# A minibinder for a Bilophila phosphopantetheinyl transferase

The target is a 4'-phosphopantetheinyl transferase domain-containing protein from Bilophila. Its binding site spans helices, strands and loops, mixing aromatic and aliphatic side chains with charged ones.

Target sequence: MFSPTPLSANSVTASPPTPPCEDGKPSDGFRLLLLSGDAAAPPADSDCVHVWSRPLTGPVHSGFRDLLSEEECAAASRFHTPELAERYRQAHGWMRSVLSRYLDTPPETLRFRSGPDGKPRLAHGSLHFNLAHSDSLALLAVRQDAPVGVDVEPVRPLPEAMLIACRWFSAPEIRWIAASDDRDRAFLRCWVCREAFLKATGEGLGRPLDSFALHPCGDTLRLDGAALAECTPLAGHVAAVVCETLFPSC

Starting minibinder, 66 residues: MKDFQVLGYWEEIKAVMRAYVEKFKDDPDFMDELNRLLDDSPYRSLLDIVVVIMKFEKIVEEYKAQ

Predicted complex (target, then binder):
Amino acid sequence: MFSPTPLSANSVTASPPTPPCEDGKPSDGFRLLLLSGDAAAPPADSDCVHVWSRPLTGPVHSGFRDLLSEEECAAASRFHTPELAERYRQAHGWMRSVLSRYLDTPPETLRFRSGPDGKPRLAHGSLHFNLAHSDSLALLAVRQDAPVGVDVEPVRPLPEAMLIACRWFSAPEIRWIAASDDRDRAFLRCWVCREAFLKATGEGLGRPLDSFALHPCGDTLRLDGAALAECTPLAGHVAAVVCETLFPSC
Amino acid sequence: MKDFQVLGYWEEIKAVMRAYVEKFKDDPDFMDELNRLLDDSPYRSLLDIVVVIMKFEKIVEEYKAQ
């Protein structure tokens, strides 16, 4: 009867979901604050990641297109379909709108540099961010002074999930997915955690997918050397935030 | 990775597929099945690209067995 819904759907705008901790200890070493809409940006924080969400299935916001740089417009035009190009424009225009609230700067004037992995970052300052978007939802993670990665996927049938897992995931992950009542969801949880990790570390394609592993424990996933939080920013989605951190896990 | 984030995933799909298409380009059943895969697949994320690649490899394996 129960939908695989988010743990704290009623706190999307005001409080972060706190993922369950293994054995009662904090699982992440950081907190999440879920934000949306036209809310004022709270001060950025290195121990509280702000996660903004925006549905991409609603009306096109015409103002977001006008915010894009020449480079962003060129990137949008490389997508396979006009629909995908428009989702890129909406997500990136929205990103500029949100970031401008932290920087007291007109959104169209923000300047970005590409990191070694192609991840955009602000040309100046210590505000870190990472954008993820699927066909239905965009997420923007914002963190002060240190890198952050985020990823999101809609939960959906994925007949190729075990083939993908067998090719790139560790044996414990494969067994954990295979034992799950909802294998597609379990696979997608592993996928978004791994993608968020690669984005946070800045290694991207320079690091093989099979060179690290998640460690399943009950219904939680952990990474060595990084803090990880899972969340459900919208029903029917899985998402993960990873912070590269200096403090060890307990 | 830059290509995934800026150019979309399509160029990577095209590179993989060109290597195998050259081998089977004269088989009309292969080309029809390939074109259907490309037309029916979503290209929204890296995961969608990985799925297309896995399906393409399966088609190739079927035709290598002939």

All structures and outcomes here are computed rather than measured, with each effect coming from a comparison of predicted interfaces. Every trial mutates the template, meaning the best design so far. Target residues are labelled as such; all others belong to the binder.

## The contact faces of helices 1 and 3

Trial 1. Does binding get worse or better with L7→S?

Result: Most likely neither, according to the prediction. In helix 1, L7 only grazes target R78, so there may be little to lose. Serine settles against target F79 as the pose shifts, and the template stays.

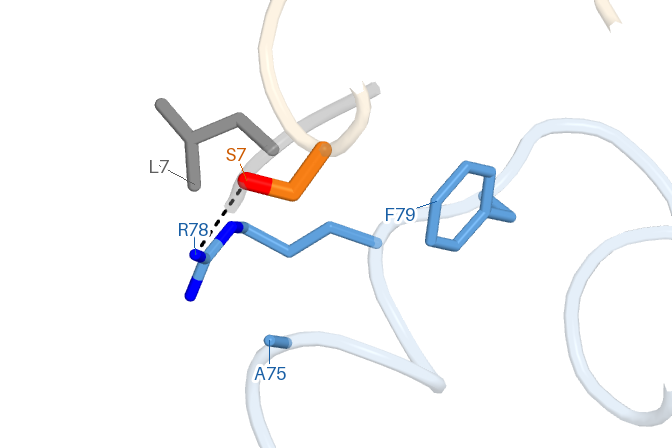
L7→S near target A75, R78 and F79, with the old side chain gray, the new one orange and target residues blue. The close-ups each come from a single predicted structure, whose polar contacts are dashed; the description keeps to bonds found in a majority of the models.

Trial 2. How do F4→E and V16→E alter the interaction?

Result: The predicted interaction is enhanced, and this becomes the template. F4 has no stable partner, whereas E4 rests on target A75 and hydrogen-bonds to target Y88. Position 16, also in helix 1, makes no lasting contact either way. The binder shifts, bringing D3 onto target Y88 and H133 while losing salt bridges to target R156 and E160. New polar anchoring may explain the gain, though neither mutation is tested alone.

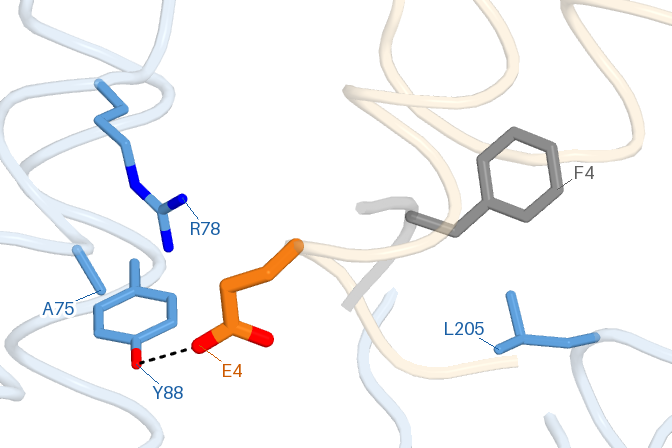
F4→E among target A75, R78, Y88 and L205.

Trial 3. Is L7→Q worth pursuing?

Result: No, it is predicted to bind worse. L7 now lies against target R78, while glutamine merely brushes target R78, F79 and H80. Leucine probably suits the nonpolar stem of that arginine better.

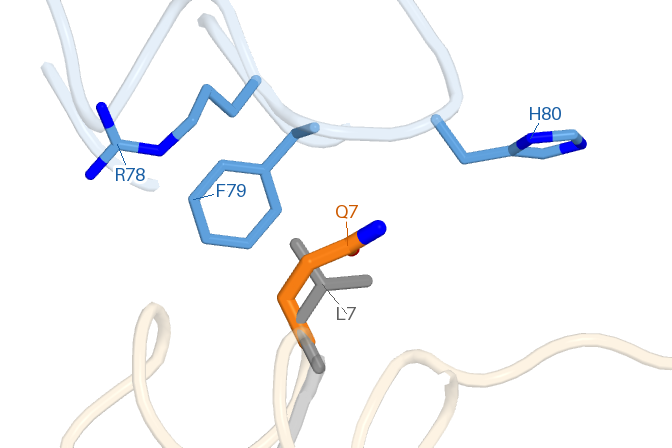
L7→Q beside target R78, F79 and H80.

Trial 4. Will the target be bound less tightly after L47→N, V50→F and M54→L?

Result: Yes, far less tightly in the prediction. The original helix 3 residues cover a hydrophobic patch that includes target I164, W168, F187 and W191. The variant cannot be placed reliably, so burying a polar asparagine or crowding in a phenylalanine are only possible causes.

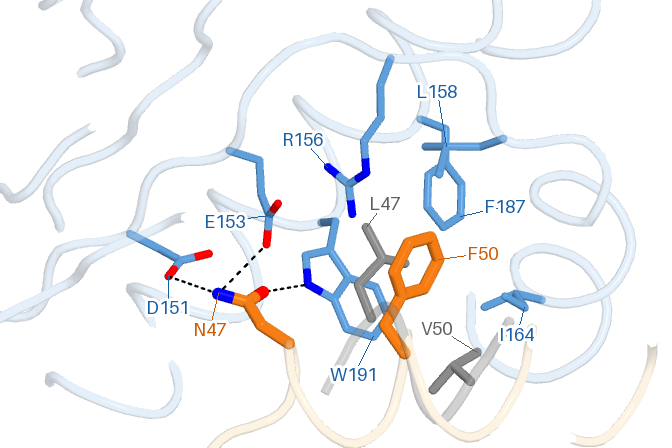
L47→N and V50→F with target L158, I164, F187 and W191.

Trial 5. What is the call on L7→S in the current template: keep, cut or indifferent?

Result: Cut; predicted binding worsens. Serine hydrogen-bonds to the backbone of target R78 but gives up leucine's packing there. Unlike in trial 1, leucine apparently has a useful contact to lose, so a mutation's effect can depend on its background.

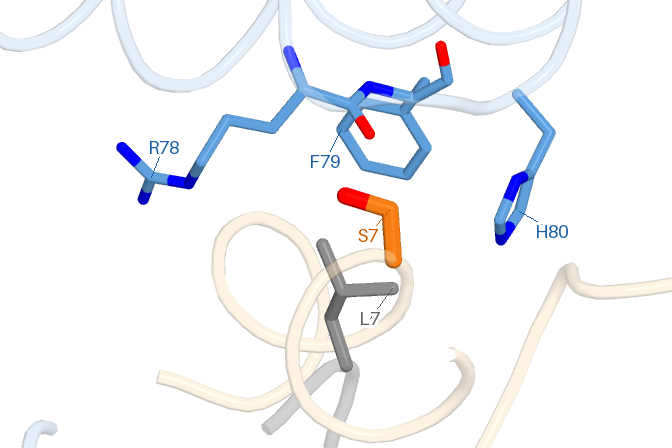
L7→S next to target R78, F79 and H80.

## The binder's N-terminus and the loop before helix 3

Trial 6. Is binding better or worse with D3→Q and R44→M?

Result: Worse, the prediction suggests. Q3 loses aspartate's contact with target Y88 and its hydrogen bond to target H133. In the loop, M44 touches more residues, including target F79 and R87, but cannot keep arginine's salt bridge to target D135. The pose also moves, and either mutation could be responsible.

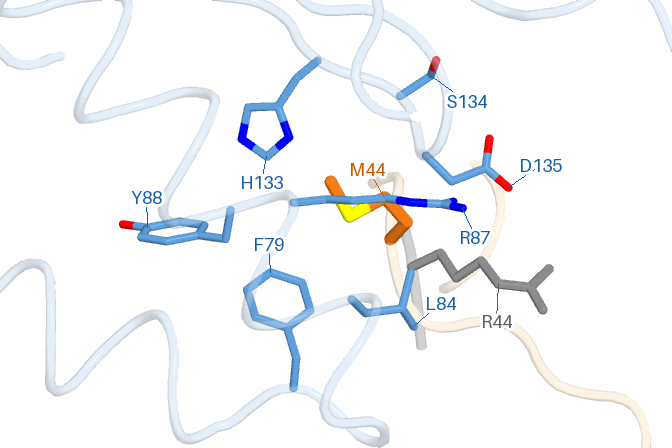
R44→M among target F79, L84, R87, H133 and D135.

Trial 7. What does Y43→I do to the interaction?

Result: The modelled interaction is enhanced, and I43 joins the template. Tyrosine in this loop leans on target F79, while the smaller isoleucine scarcely reaches target L84. The contacts do not explain the improvement.

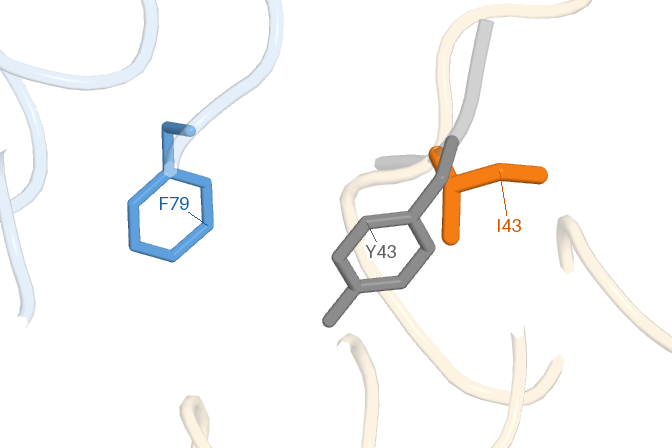
Y43→I beside target F79.

Trial 8. Is the variant with E4→I and I43→V worth pursuing?

Result: Not for binding, which is predicted to be about unchanged. I4 stays on target A75 without the hydrogen bond to target Y88, and V43, like isoleucine, only skims target L84. New contacts elsewhere, such as Y20 with target M1 and F2, may compensate for the lost bond.

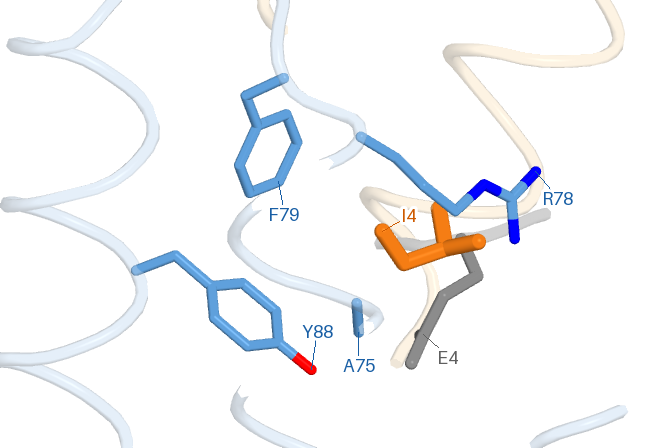
E4→I near target A75, R78, F79 and Y88.

Trial 9. Will K2→Y and I43→M loosen the hold on the target?

Result: No, it is expected to be about equally tight. K2 has no settled contact, whereas Y2 hydrogen-bonds to target E195 and, backbone to backbone, to target G118. M43 loses the faint touch on target L84. The added contacts bring no net gain, so the template stands.

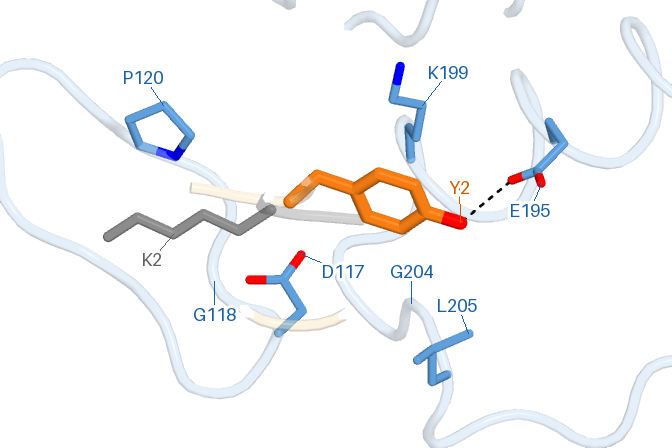
K2→Y with target G118, E195, K199 and G204.

## The hydrophobic patch and its polar surroundings

Trial 10. Keep, cut or indifferent: where does L47→F fall?

Result: Cut; predicted binding worsens greatly. L47 nestles among target L158, F187 and W191, and phenylalanine leaves the binder without a dependable pose. Both side chains are hydrophobic, so size and shape probably matter here.

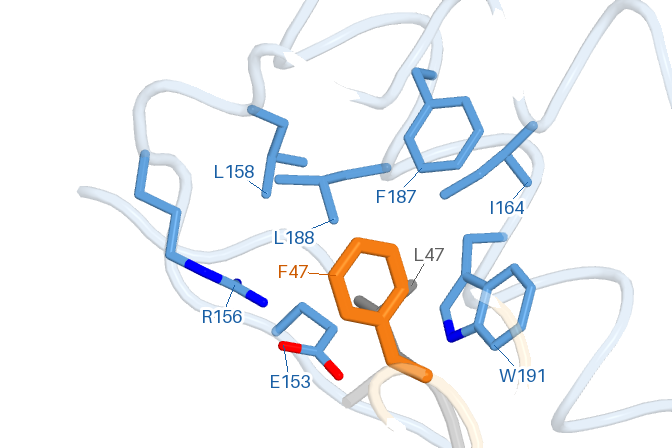
L47→F among target L158, I164, F187 and W191.

Trial 11. Do Q5→E and G8→D make binding worse or better?

Result: Better, by prediction, and both enter the template. Position 5 remains at the fringe of target D117, G118 and L205. Where glycine has no partner, D8 forms a salt bridge with target R78 in a shifted pose. This charge pairing on helix 1 is a plausible cause, although it is not isolated.

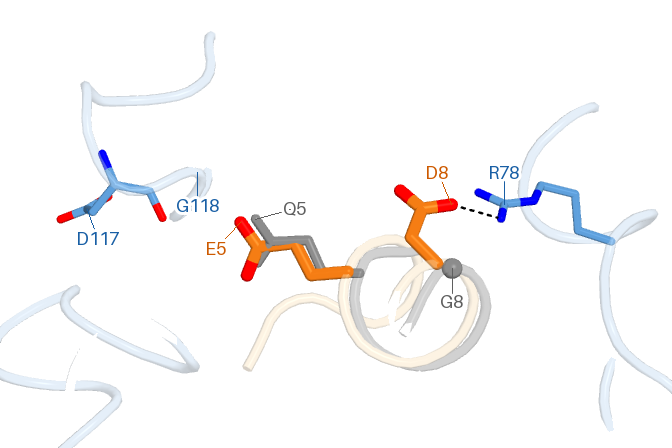
Q5→E and G8→D near target R78, D117 and G118.

Trial 12. How does the interaction change with D8→G and R44→H?

Result: The computed interaction is sharply diminished. G8 forfeits the bridge to target R78. R44, which in this template pairs with target E153 and hydrogen-bonds to the backbone of target H133, gives way to a histidine resting on target D135. The pose moves, and losing both charged links together may be the problem.

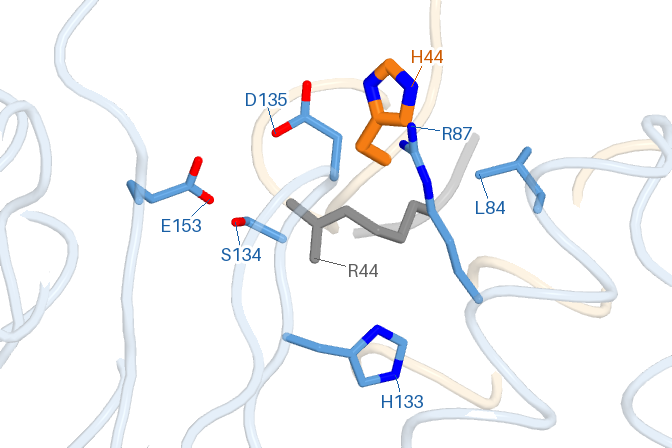
R44→H with target L84, H133, D135 and E153.

Trial 13. Are M1→V and E5→K worth taking further?

Result: Not for binding; the prediction is about level. V1 keeps methionine's contact with target L205 but not target G204, and K5 lies against target D117 and G118. Reversing the charge yields no salt bridge, suggesting that position 5 is permissive.

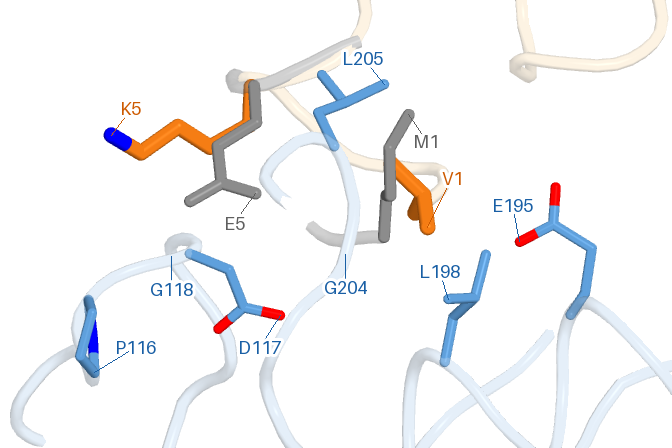
M1→V and E5→K beside target D117, G118, G204 and L205.

Trial 14. Is the target held less tightly after E5→M and R44→Y?

Result: No, about equally tightly as modelled. M5 touches target G118. Y44 surrenders the bridge to target E153 but spreads over target F79, L84 and R87 and hydrogen-bonds to target H133, perhaps an even exchange.

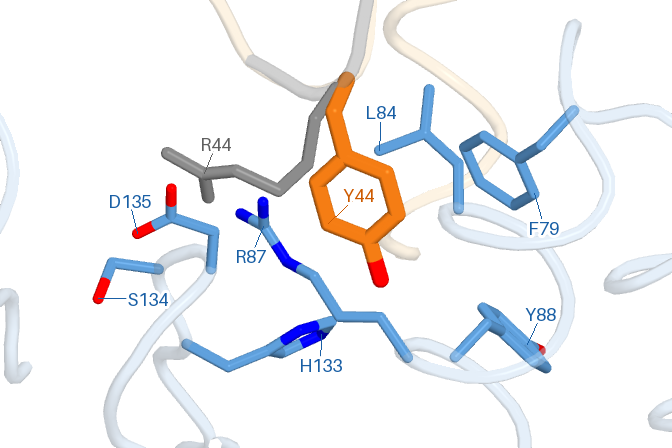
R44→Y among target F79, L84, R87 and H133.

Trial 15. What is the verdict on L47→Y: keep, cut or indifferent?

Result: Cut; expected binding is far worse. Tyrosine retains leucine's partners and adds target I164, yet M54 and K55 lose contact with target E160. The larger ring may keep helix 3 from seating properly.

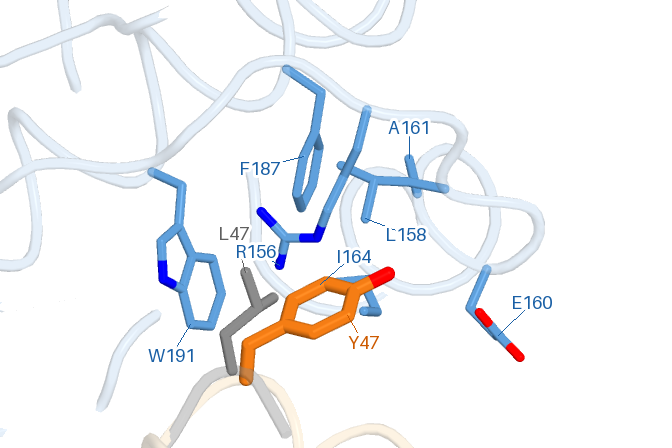
L47→Y near target L158, E160, I164, F187 and W191.

Trial 16. Does binding improve or worsen with L7→M, L47→P and E57→K?

Result: It is predicted to worsen greatly. No trustworthy pose emerges, so the causes are uncertain. Proline may distort helix 3, and lysine puts a positive charge where E57 pairs with target R167. Whether M7 could match leucine on target R78 and F79 is unknown.

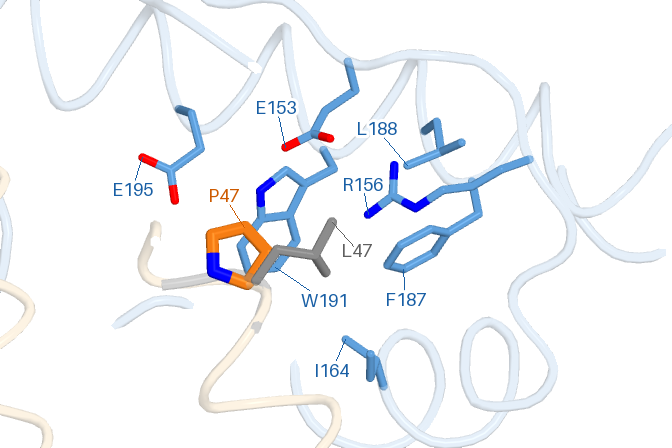
L47→P, laid onto the template's pose, with target E153, I164, F187 and W191.

## Around the target's N-terminal segment

Trial 17. How do K2→R and E57→W affect the interaction?

Result: They leave its predicted strength essentially unaltered. R2 stays on target P120 but lacks the hydrogen bond that K2 now makes to target S114. W57 trades the bridge to target R167 for contact with target F2, which E16 and M17 also reach. That packing may offset the polar losses.

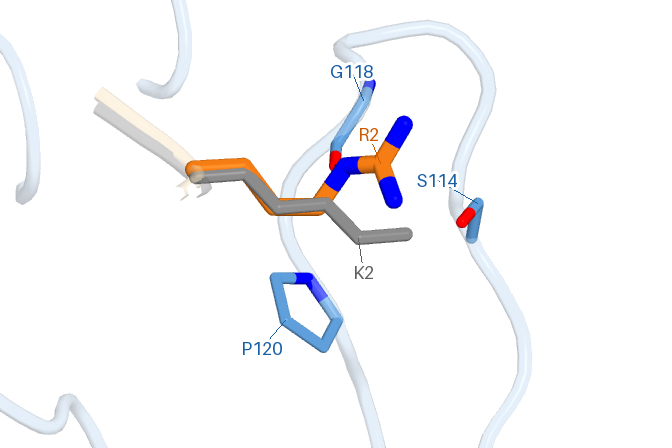
K2→R beside target S114, G118 and P120.

Trial 18. Is the combination of Y9→Q, R44→G and V50→A worth pursuing?

Result: Yes, it is predicted to bind better and becomes the template. Position 9 leaves target L205 to rest on target P6 and hydrogen-bond to the backbone of target T5. Meanwhile, I13 gains target P4, and E16 and M17 gain target F2. G44 sheds arginine's polar links, and A50 keeps target I164 and W168 but loses target W191. Closer engagement of the target's N-terminal segment may outweigh these losses, though no single mutation can take the credit.

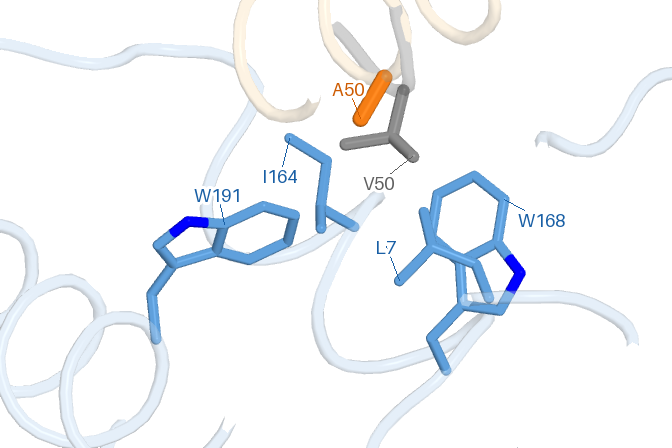
V50→A with target L7, I164, W168 and W191.

## The whole interface

The best design comes from trial 18 and is predicted to bind far better than the start, with a confidently modelled interface. It carries F4→E, Q5→E, G8→D, Y9→Q, V16→E, Y43→I, R44→G and V50→A.

Final sequence: MKDEEVLDQWEEIKAEMRAYVEKFKDDPDFMDELNRLLDDSPIGSLLDIAVVIMKFEKIVEEYKAQ

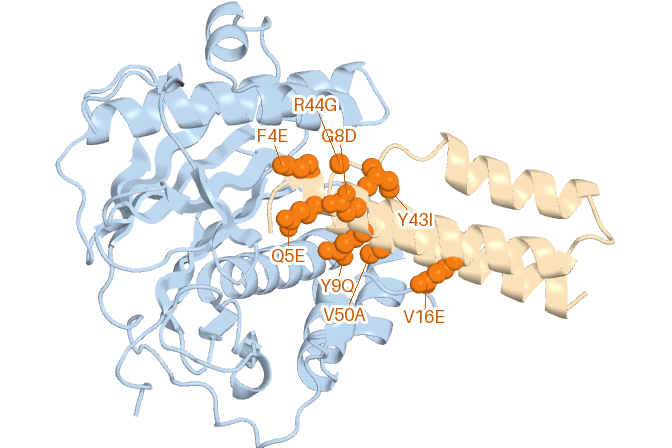
The final complex, with the target pale blue, the binder pale orange and side chains that differ from the start as orange spheres.

On helix 3, the predictions favor leucine at 47 against target L158, F187 and W191, accompanied by a small nonpolar residue at 50 and methionine at 54 over target I164 and W168. In the preceding loop, they prefer isoleucine to tyrosine at 43, while position 44 need not be charged.

On helix 1, they favor leucine at 7 against target R78. The best design also places acidic residues at 3, 4 and 8, facing target H133, Y88 and R78 respectively, and lines the target's N-terminal segment with Q9, I13, E16 and M17. None of these is tested singly.

The changes to avoid, by prediction, are serine or glutamine at 7 once leucine packs there and, above all, aromatic rings at 47. Variants that include asparagine or proline at 47 also fare far worse.